The target was the putative monooxygenase ydhR from Pseudonocardia.

Target sequence: MAAMQTFVITFRLHDMTDDGYRALRDELAPAFAELPGLLATVWLADAATGTFGGVHLFTDTGAADAFAESRLFRTVVLCPHLADLRVQRFTVDETTTRRTQPGIRIVPTGAITLWPTAGTRSG

Starting minibinder sequence: MRRVVVYVYIYSPSSGKYYYKSIYFESDDDDYFDYDYVSYLMGRFQDDDDDDDDYYYYEIEDLN

Predicted starting complex, target first:
Amino acid sequence: MAAMQTFVITFRLHDMTDDGYRALRDELAPAFAELPGLLATVWLADAATGTFGGVHLFTDTGAADAFAESRLFRTVVLCPHLADLRVQRFTVDETTTRRTQPGIRIVPTGAITLWPTAGTRSG
Amino acid sequence: MRRVVVYVYIYSPSSGKYYYKSIYFESDDDDYFDYDYVSYLMGRFQDDDDDDDDYYYYEIEDLN
């Protein structure tokens, strides 16, 4: 059985306004949402350092490989406005991940929620 | 952790601007992003550029 994979992609912006990045993000997000085998994505922003990116979780190595070879990934890799680009790929420790996110449910339809809501704990 | 860096040089005729960027590819024990695979990806991406007006060149370095 092929293990879940995650990509951690980070970058800084070059020669692109905040509105320009918002437009780019709005264009890319639907494309990510349509990727076969994508389970979840978390988009990162750190205004203090000007660092942005995403964490993208895939159901197995085949889905991760297809993403790495996709036109979408090519767009990210070759975009001149995404400077200092770092692309990390890891195999997910599924057991530990489930144990550390108690608000996550895997339903029979294959849908999962990786991020508990704000009211999941003590709230 | 395997680290491969790609340096990309881009000229955009539409803006008249030159860009230089680096991409660090890193992967865990399974060597998903080794030199040979990154080279394969960059070759495919270059072949897939007929909808793109930009000109680019790249160099790949294995940092391990």

All structures and effects on binding were computed, and none was measured experimentally.

## Trial 1

The binder mutations p.Lys17Asn + p.Phe33Tyr replaced a strand 2 lysine salt-bridged to target Asp15 and a loop phenylalanine lying against target Phe7, Val87 and Arg89. The pair was predicted to weaken binding greatly relative to the start, which remained the running best. The contacts with Asp15 and Phe7 disappeared, suggesting that the lost charge, the added hydroxyl in a nonpolar site, or both were costly.

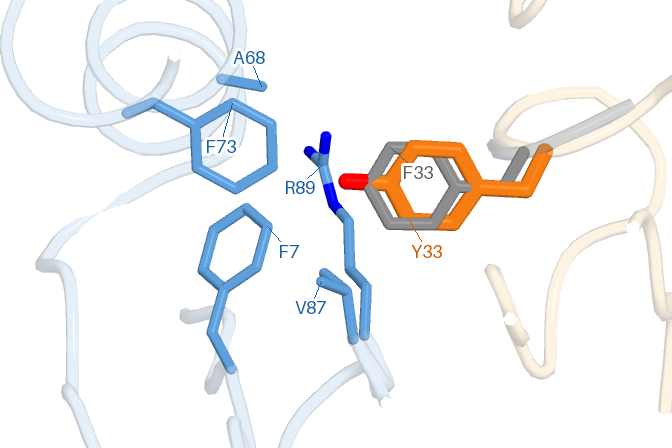
Binder p.Phe33Tyr (old side chain gray, new orange) is shown with target Phe7, Val87 and Arg89 (blue). In every panel, a dashed line is a polar contact in that particular model; a bond that most other predictions lack is treated as absent in the text.

## Trial 2

In p.Asp28Ile + p.Tyr40Lys, the loop aspartate had hydrogen-bonded to the backbone of target Arg89 and Thr91 and touched Phe90, while the helix tyrosine had grazed target Glu69. The change was predicted to be neutral and was not kept. Ile28 retained only Phe90, and Lys40 made no lasting contact. Nonpolar packing may have offset the lost hydrogen bonds.

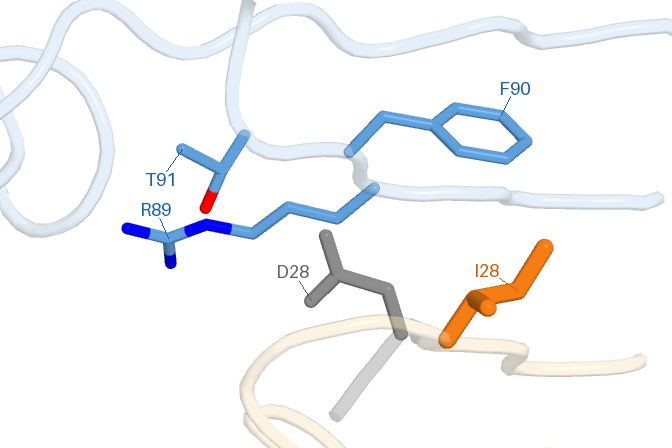
Binder p.Asp28Ile is shown with target Arg89, Phe90 and Thr91.

## Trial 3

This trial combined p.Lys17Met + p.Lys21Glu + p.Tyr32His + p.Leu41Lys. On the target, the old residues had respectively engaged Asp15; the backbone of Val77, Cys79 and Leu82; Gln5 and Arg89; and Glu69. The variant was a far poorer predicted binder and could not be placed reliably. A carboxylate at binder position 21 would probably repel the carbonyls that lysine had bonded, although this mutation was not tested alone.

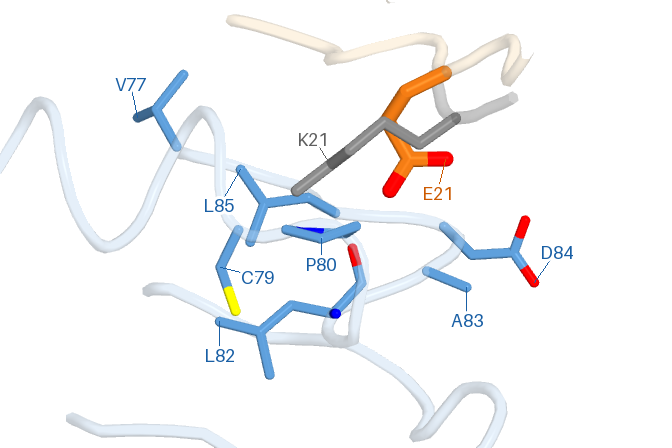
Binder p.Lys21Glu is shown with target Val77, Cys79 and Leu82.

## Trial 4

The mutation p.Asp48Gln altered a loop residue that had only brushed target Arg71 and Arg74. It was predicted to strengthen binding, and the variant became the running best. Gln48 made a backbone hydrogen bond with Arg71 and rested against Arg74, which also gained a salt bridge from binder Asp53. The longer, neutral side chain may have seated the acidic loop better against these arginines.

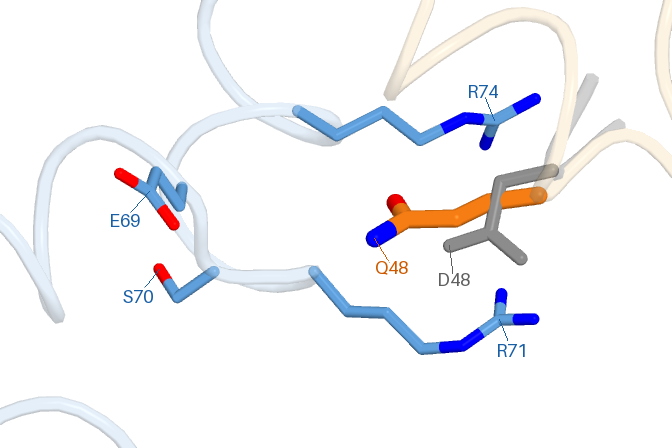
Binder p.Asp48Gln is shown with target Arg71 and Arg74.

## Trial 5

With p.Tyr19Gly + p.Tyr32Gln, two rings were replaced: one on strand 2 had covered target His14, Asp15, Pro80 and His81, and one in a loop had met target Gln5 and Arg89. Predicted binding weakened. Gly19 made no stable contact, whereas Gln32 still touched Arg89 and hydrogen-bonded to Gln5. Reduced aromatic packing at either site, or glycine's flexibility within a strand, could account for the result.

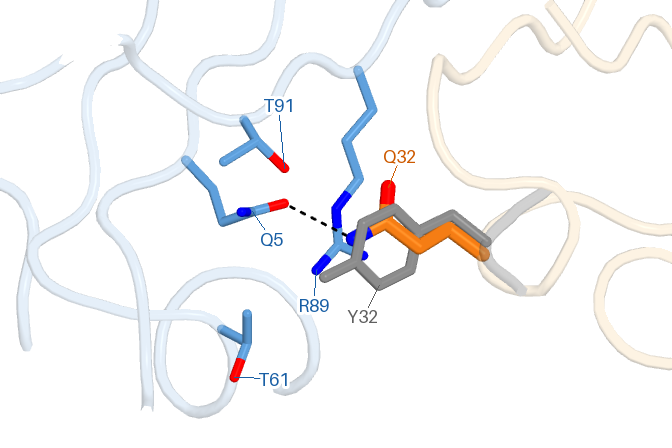
Binder p.Tyr32Gln is shown with target Gln5 and Arg89.

## Trial 6

Before p.Phe45Asp + p.Tyr56Val, the helix phenylalanine had nestled against target Phe73, Arg74 and Val77, and the strand 3 tyrosine against target Leu78. The pair was predicted to be deleterious. Val56 still reached Leu78, but Asp45 made only a salt bridge to Arg74. The new ion pair apparently did not make up for reduced hydrophobic coverage.

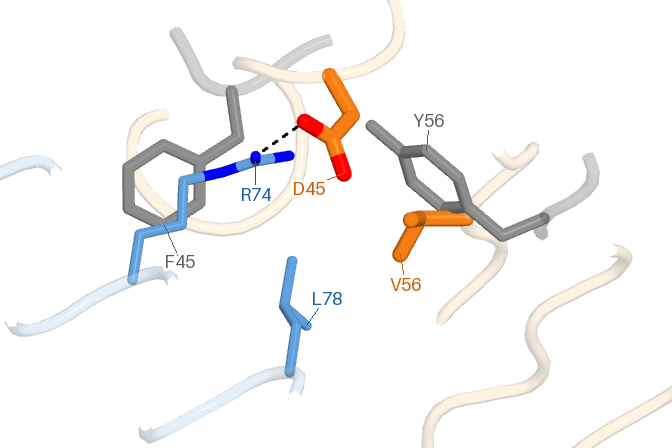
Binder p.Phe45Asp + p.Tyr56Val is shown with target Arg74 and Leu78, the old binder superposed on the new pose.

## Trial 7

The mutations were p.Val8Tyr + p.Glu26Tyr + p.Tyr32Gln + p.Gln48His. Val8, on strand 1, had grazed target Leu78, and Glu26, on strand 2, had bonded along target Arg86 to Arg89. Tyr32 had met target Gln5 and Arg89, and Gln48 target Arg71 and Arg74. A much poorer predicted binder resulted. The pose shifted: Tyr8 engaged target Val77, Tyr26 kept only target Gln88, and Gln32 and His48 disengaged. Added bulk may have disturbed the pairing between binder and target strands.

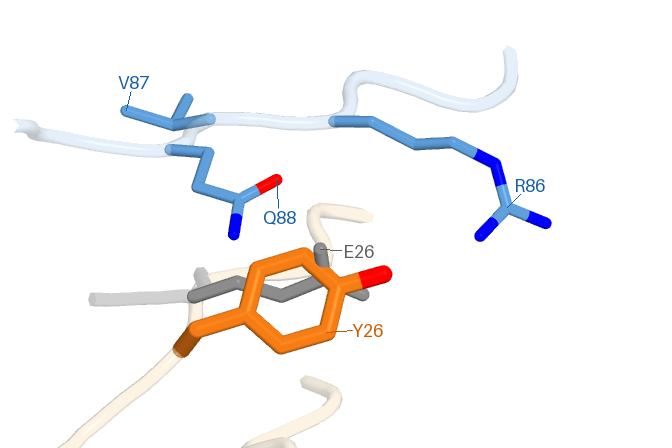
Binder p.Glu26Tyr is shown with target Arg86, Val87 and Gln88.

## Trial 8

In p.Tyr19Phe + p.Asp28Thr + p.Asp53Gln + p.Asp54Leu, the tyrosine had hydrogen-bonded to target Asp15 while covering its surroundings. The loop aspartates had respectively engaged target Arg89 to Thr91, Arg74 and, faintly, Pro80. The set was predicted to be strongly deleterious. Phe19 kept only target Pro80 and Thr28 only target Phe90, while Gln53 disengaged and Leu54 skimmed target Leu78. The combined loss of polar bonds probably contributed.

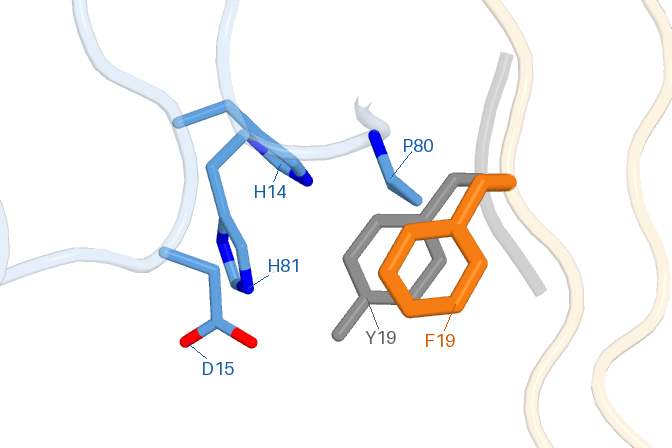
Binder p.Tyr19Phe is shown with target His14, Asp15, Pro80 and His81.

## Trial 9

The set p.Lys17Ile + p.Phe25Gln + p.Glu26Phe + p.Leu41Val changed strand 2 and the helix. The respective target partners had been Asp15; Phe73 and Val87; Arg86 to Arg89; and Ala68 and Glu69. Predicted binding weakened sharply, and no dependable pose emerged. Reversing the nonpolar and polar character of binder positions 25 and 26 may have mismatched the target surface.

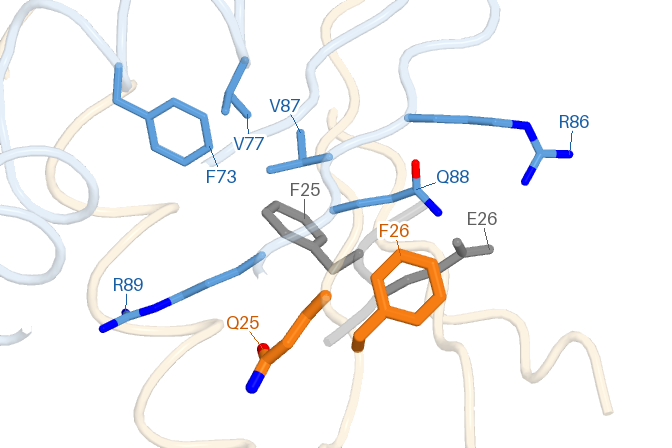
Binder p.Phe25Gln + p.Glu26Phe is overlaid on the earlier pose, with target Phe73, Arg86, Val87 and Gln88.

## Trial 10

The loop mutation p.Asp49Thr replaced a salt-bridge partner of target Arg74. Predicted binding was essentially unchanged, and the running best stood. Thr49 hydrogen-bonded to Arg74, and binder Asp53 gained a salt bridge to target Arg71, which plausibly compensated.

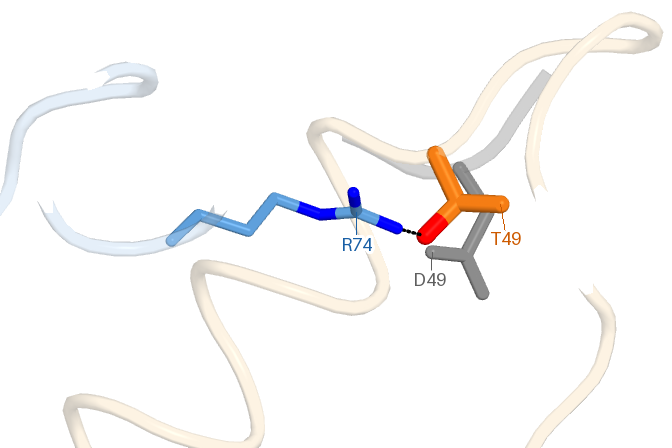
Binder p.Asp49Thr is shown with target Arg74.

## Trial 11

The pair p.Tyr32Ala + p.Tyr40Lys replaced a loop ring touching target Gln5 and Arg89 and a helix ring now resting on target Glu69. This variant was a poorer predicted binder. Ala32 scarcely reached Arg89, and Lys40 formed no lasting ion pair with Glu69. Lost ring packing at either site was a likely cause.

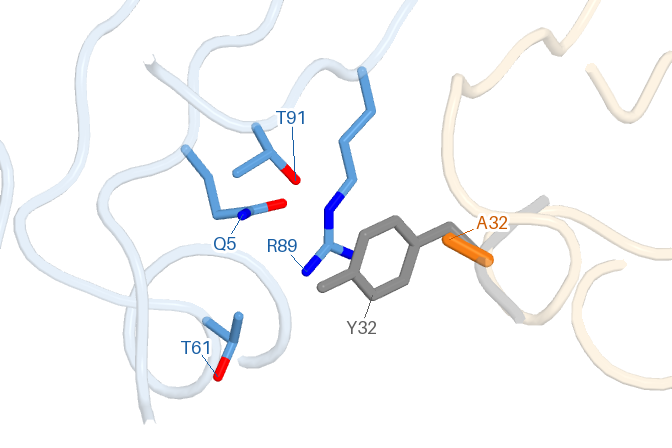
Binder p.Tyr32Ala is shown with target Gln5 and Arg89.

## Trial 12

All of p.Tyr19His + p.Lys21Leu + p.Ile23Trp + p.Phe25Tyr lay on strand 2. On the target, the old residues had respectively met the patch around Asp15 and Pro80; the backbone of Val76, Val77, Cys79 and Leu82; Val77 and Leu85; and Phe73 and Val87. The set was predicted to weaken binding severely. Without a trustworthy pose the cause remained uncertain, but leucine cannot replace lysine's side-chain hydrogen bonds, and tryptophan may have crowded the interface.

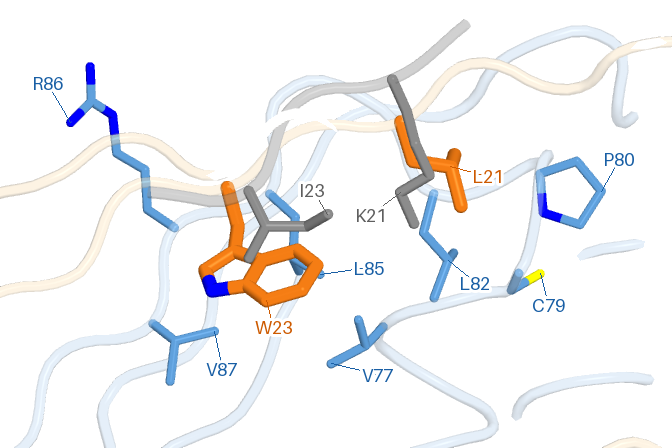
Binder p.Lys21Leu + p.Ile23Trp is overlaid on the earlier pose, with target Val77, Cys79, Leu82 and Leu85.

## Trial 13

On its own, p.Tyr40Val replaced the helix tyrosine lying against target Glu69. It was predicted to be deleterious. Val40 made no persistent contact, and binder Leu41 lost target Ala68. Because lysine here had been tolerated in trial 2, valine's poor fit to helices may have mattered alongside the missing ring.

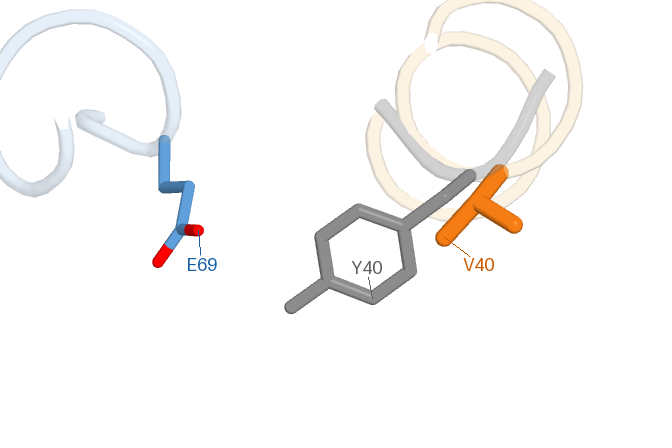
Binder p.Tyr40Val is shown with target Glu69.

## Trial 14

This trial introduced p.Tyr19His + p.Ser22Glu + p.Glu26Asp + p.Asp53His. Tyr19 had covered the patch around target Asp15 and Pro80, Ser22 had paired with the backbone of target Leu85, and the acids had salt-bridged target Arg86 and Arg74, respectively. The variant was a far poorer predicted binder. His19 kept only Pro80, Glu22 lost the backbone pairing, and neither salt bridge survived. These losses probably accumulated, although Asp26 preserved its backbone bonds.

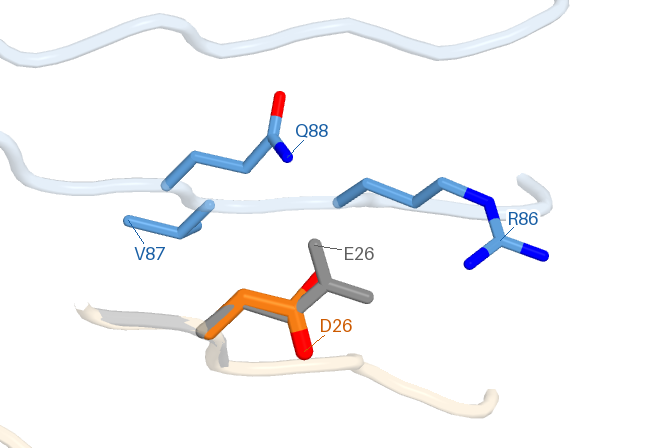
Binder p.Glu26Asp is shown with target Arg86, Val87 and Gln88.

## Trial 15

In p.Val8Leu + p.Asp30Glu, the strand 1 valine had hardly reached target Leu78, and the loop aspartate had no stable partner in the running best. The pair was predicted to be beneficial and was carried forward. Leu8 settled against Leu78, while Glu30 only brushed target Thr91. Leucine's longer nonpolar reach offered a plausible explanation, though neither mutation was isolated.

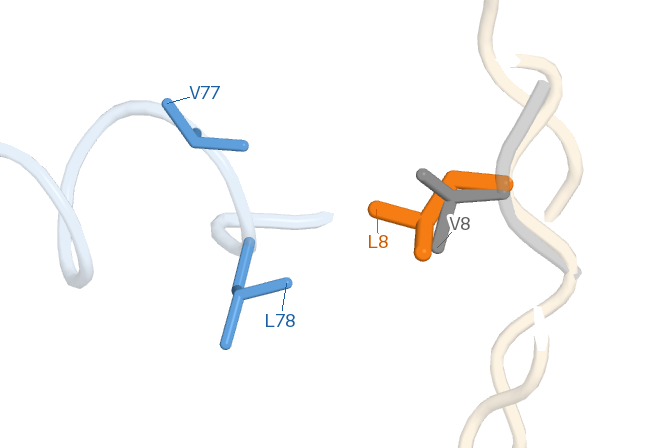
Binder p.Val8Leu is shown with target Val77 and Leu78.

## Trial 16

Next came p.Val5Leu + p.Ser22Thr + p.Glu26Gln + p.Asp54Tyr. Val5, on strand 1, had lacked a steady partner, and Asp54 had grazed target Pro80. Ser22 and Glu26 had paired with the target strand, with Glu26 also salt-bridging target Arg86. This better predicted binder became the running best. Tyr54 lay against Pro80, Thr22 and Gln26 preserved the backbone pairing, and Leu5 remained unengaged. The Arg86 salt bridge was lost, perhaps outweighed by ring packing on proline or threonine's preference for strands.

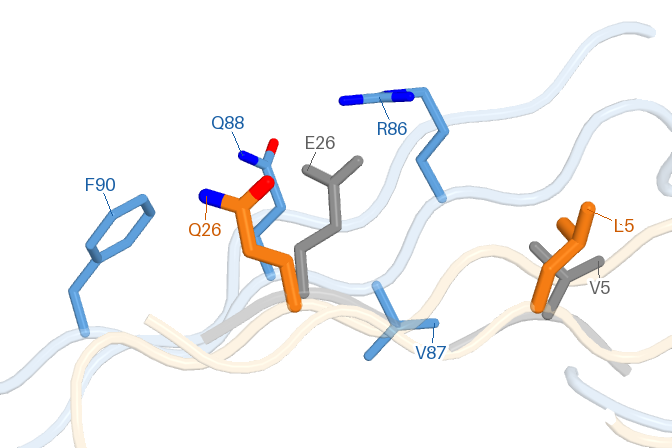
Binder p.Val5Leu + p.Glu26Gln is shown with target Arg86, Val87, Gln88 and Phe90.

## Trial 17

The mutation p.Phe45Leu changed the helix residue spanning target Phe73, Arg74, Val77 and Leu78. Binding was predicted to weaken. Leu45 still touched Arg74 and Leu78 but lost Phe73, Val77 and the backbone hydrogen bond with Arg74. As aspartate here had also lost that packing, the site appeared to favor a broad ring over hydrophobicity alone.

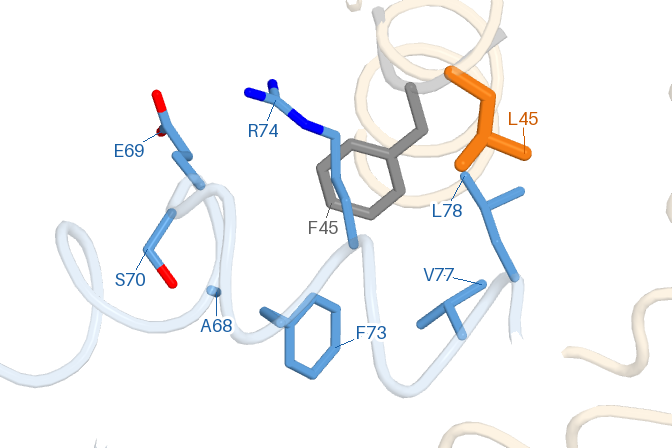
Binder p.Phe45Leu is shown with target Phe73, Arg74, Val77 and Leu78.

## Trial 18

With p.Asp52Lys, a loop residue salt-bridged to target Arg74 changed sign. The mutation was predicted to be neutral and was not retained. Lys52 had no steady partner, suggesting that the bridge had been exposed to solvent and contributed little.

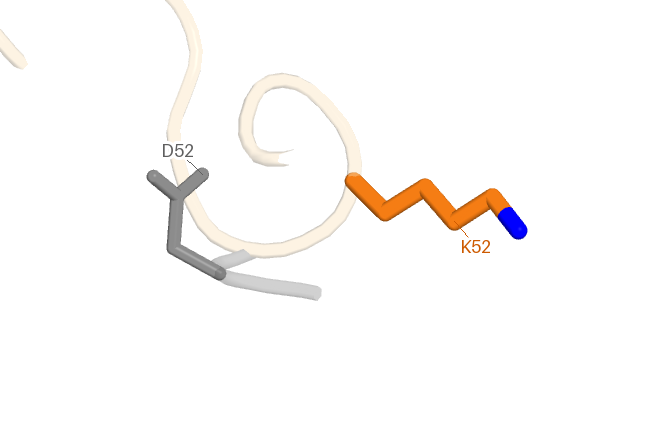
Binder p.Asp52Lys is shown with the old binder superposed on the new pose and no target residue near enough to draw.

## Trial 19

The mutation p.Asp49Ala replaced a loop aspartate that no longer held a stable target contact. Predicted binding stayed about level, leaving the running best in place. Ala49 skimmed target Arg74, and binder Asp50 lost its salt bridge to target Arg71, again suggesting that individual charges in this loop mattered little.

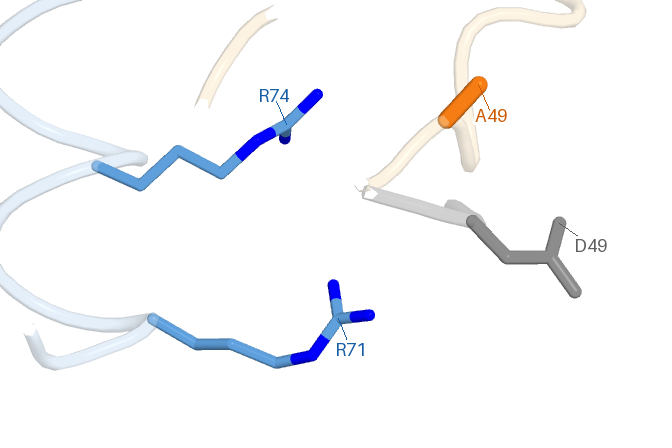
Binder p.Asp49Ala is shown with target Arg71 and Arg74.

## Final design and target preferences

The best design came from trial 16 and was a far better predicted binder than the start, with a confidently modelled interface. It carried p.Val5Leu + p.Val8Leu + p.Ser22Thr + p.Glu26Gln + p.Asp30Glu + p.Asp48Gln + p.Asp54Tyr.

Final sequence: MRRVLVYLYIYSPSSGKYYYKTIYFQSDDEDYFDYDYVSYLMGRFQDQDDDDDYYYYYEIEDLN

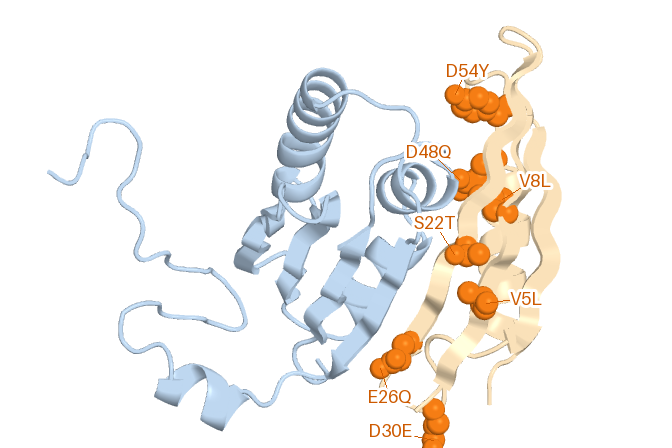
The final complex is shown with the target pale blue, the binder pale orange and side chains differing from the start as orange spheres.

The predictions favored backbone pairing of binder positions 22, 24, 26 and 28 with target Leu85, Val87 and Arg89. Around it, binder Ile23, Phe25 and Phe33 covered nonpolar surface, Lys21 donated hydrogen bonds to the target backbone, and Lys17 and Tyr19 engaged target Asp15. Support for these side chains came only from combined mutations.

Single mutations favored phenylalanine at binder position 45, glutamine over aspartate at 48, and tyrosine over valine at 40. Leu8 and Tyr54, which extended packing onto target Leu78 and Pro80, belonged to sets predicted to be beneficial. Individual salt bridges from binder positions 26, 49 and 52 appeared dispensable. The predictions disfavored variants that removed the rings at binder positions 19, 25, 32 or 45, replaced Lys21, or introduced aromatic bulk at 23 or 26.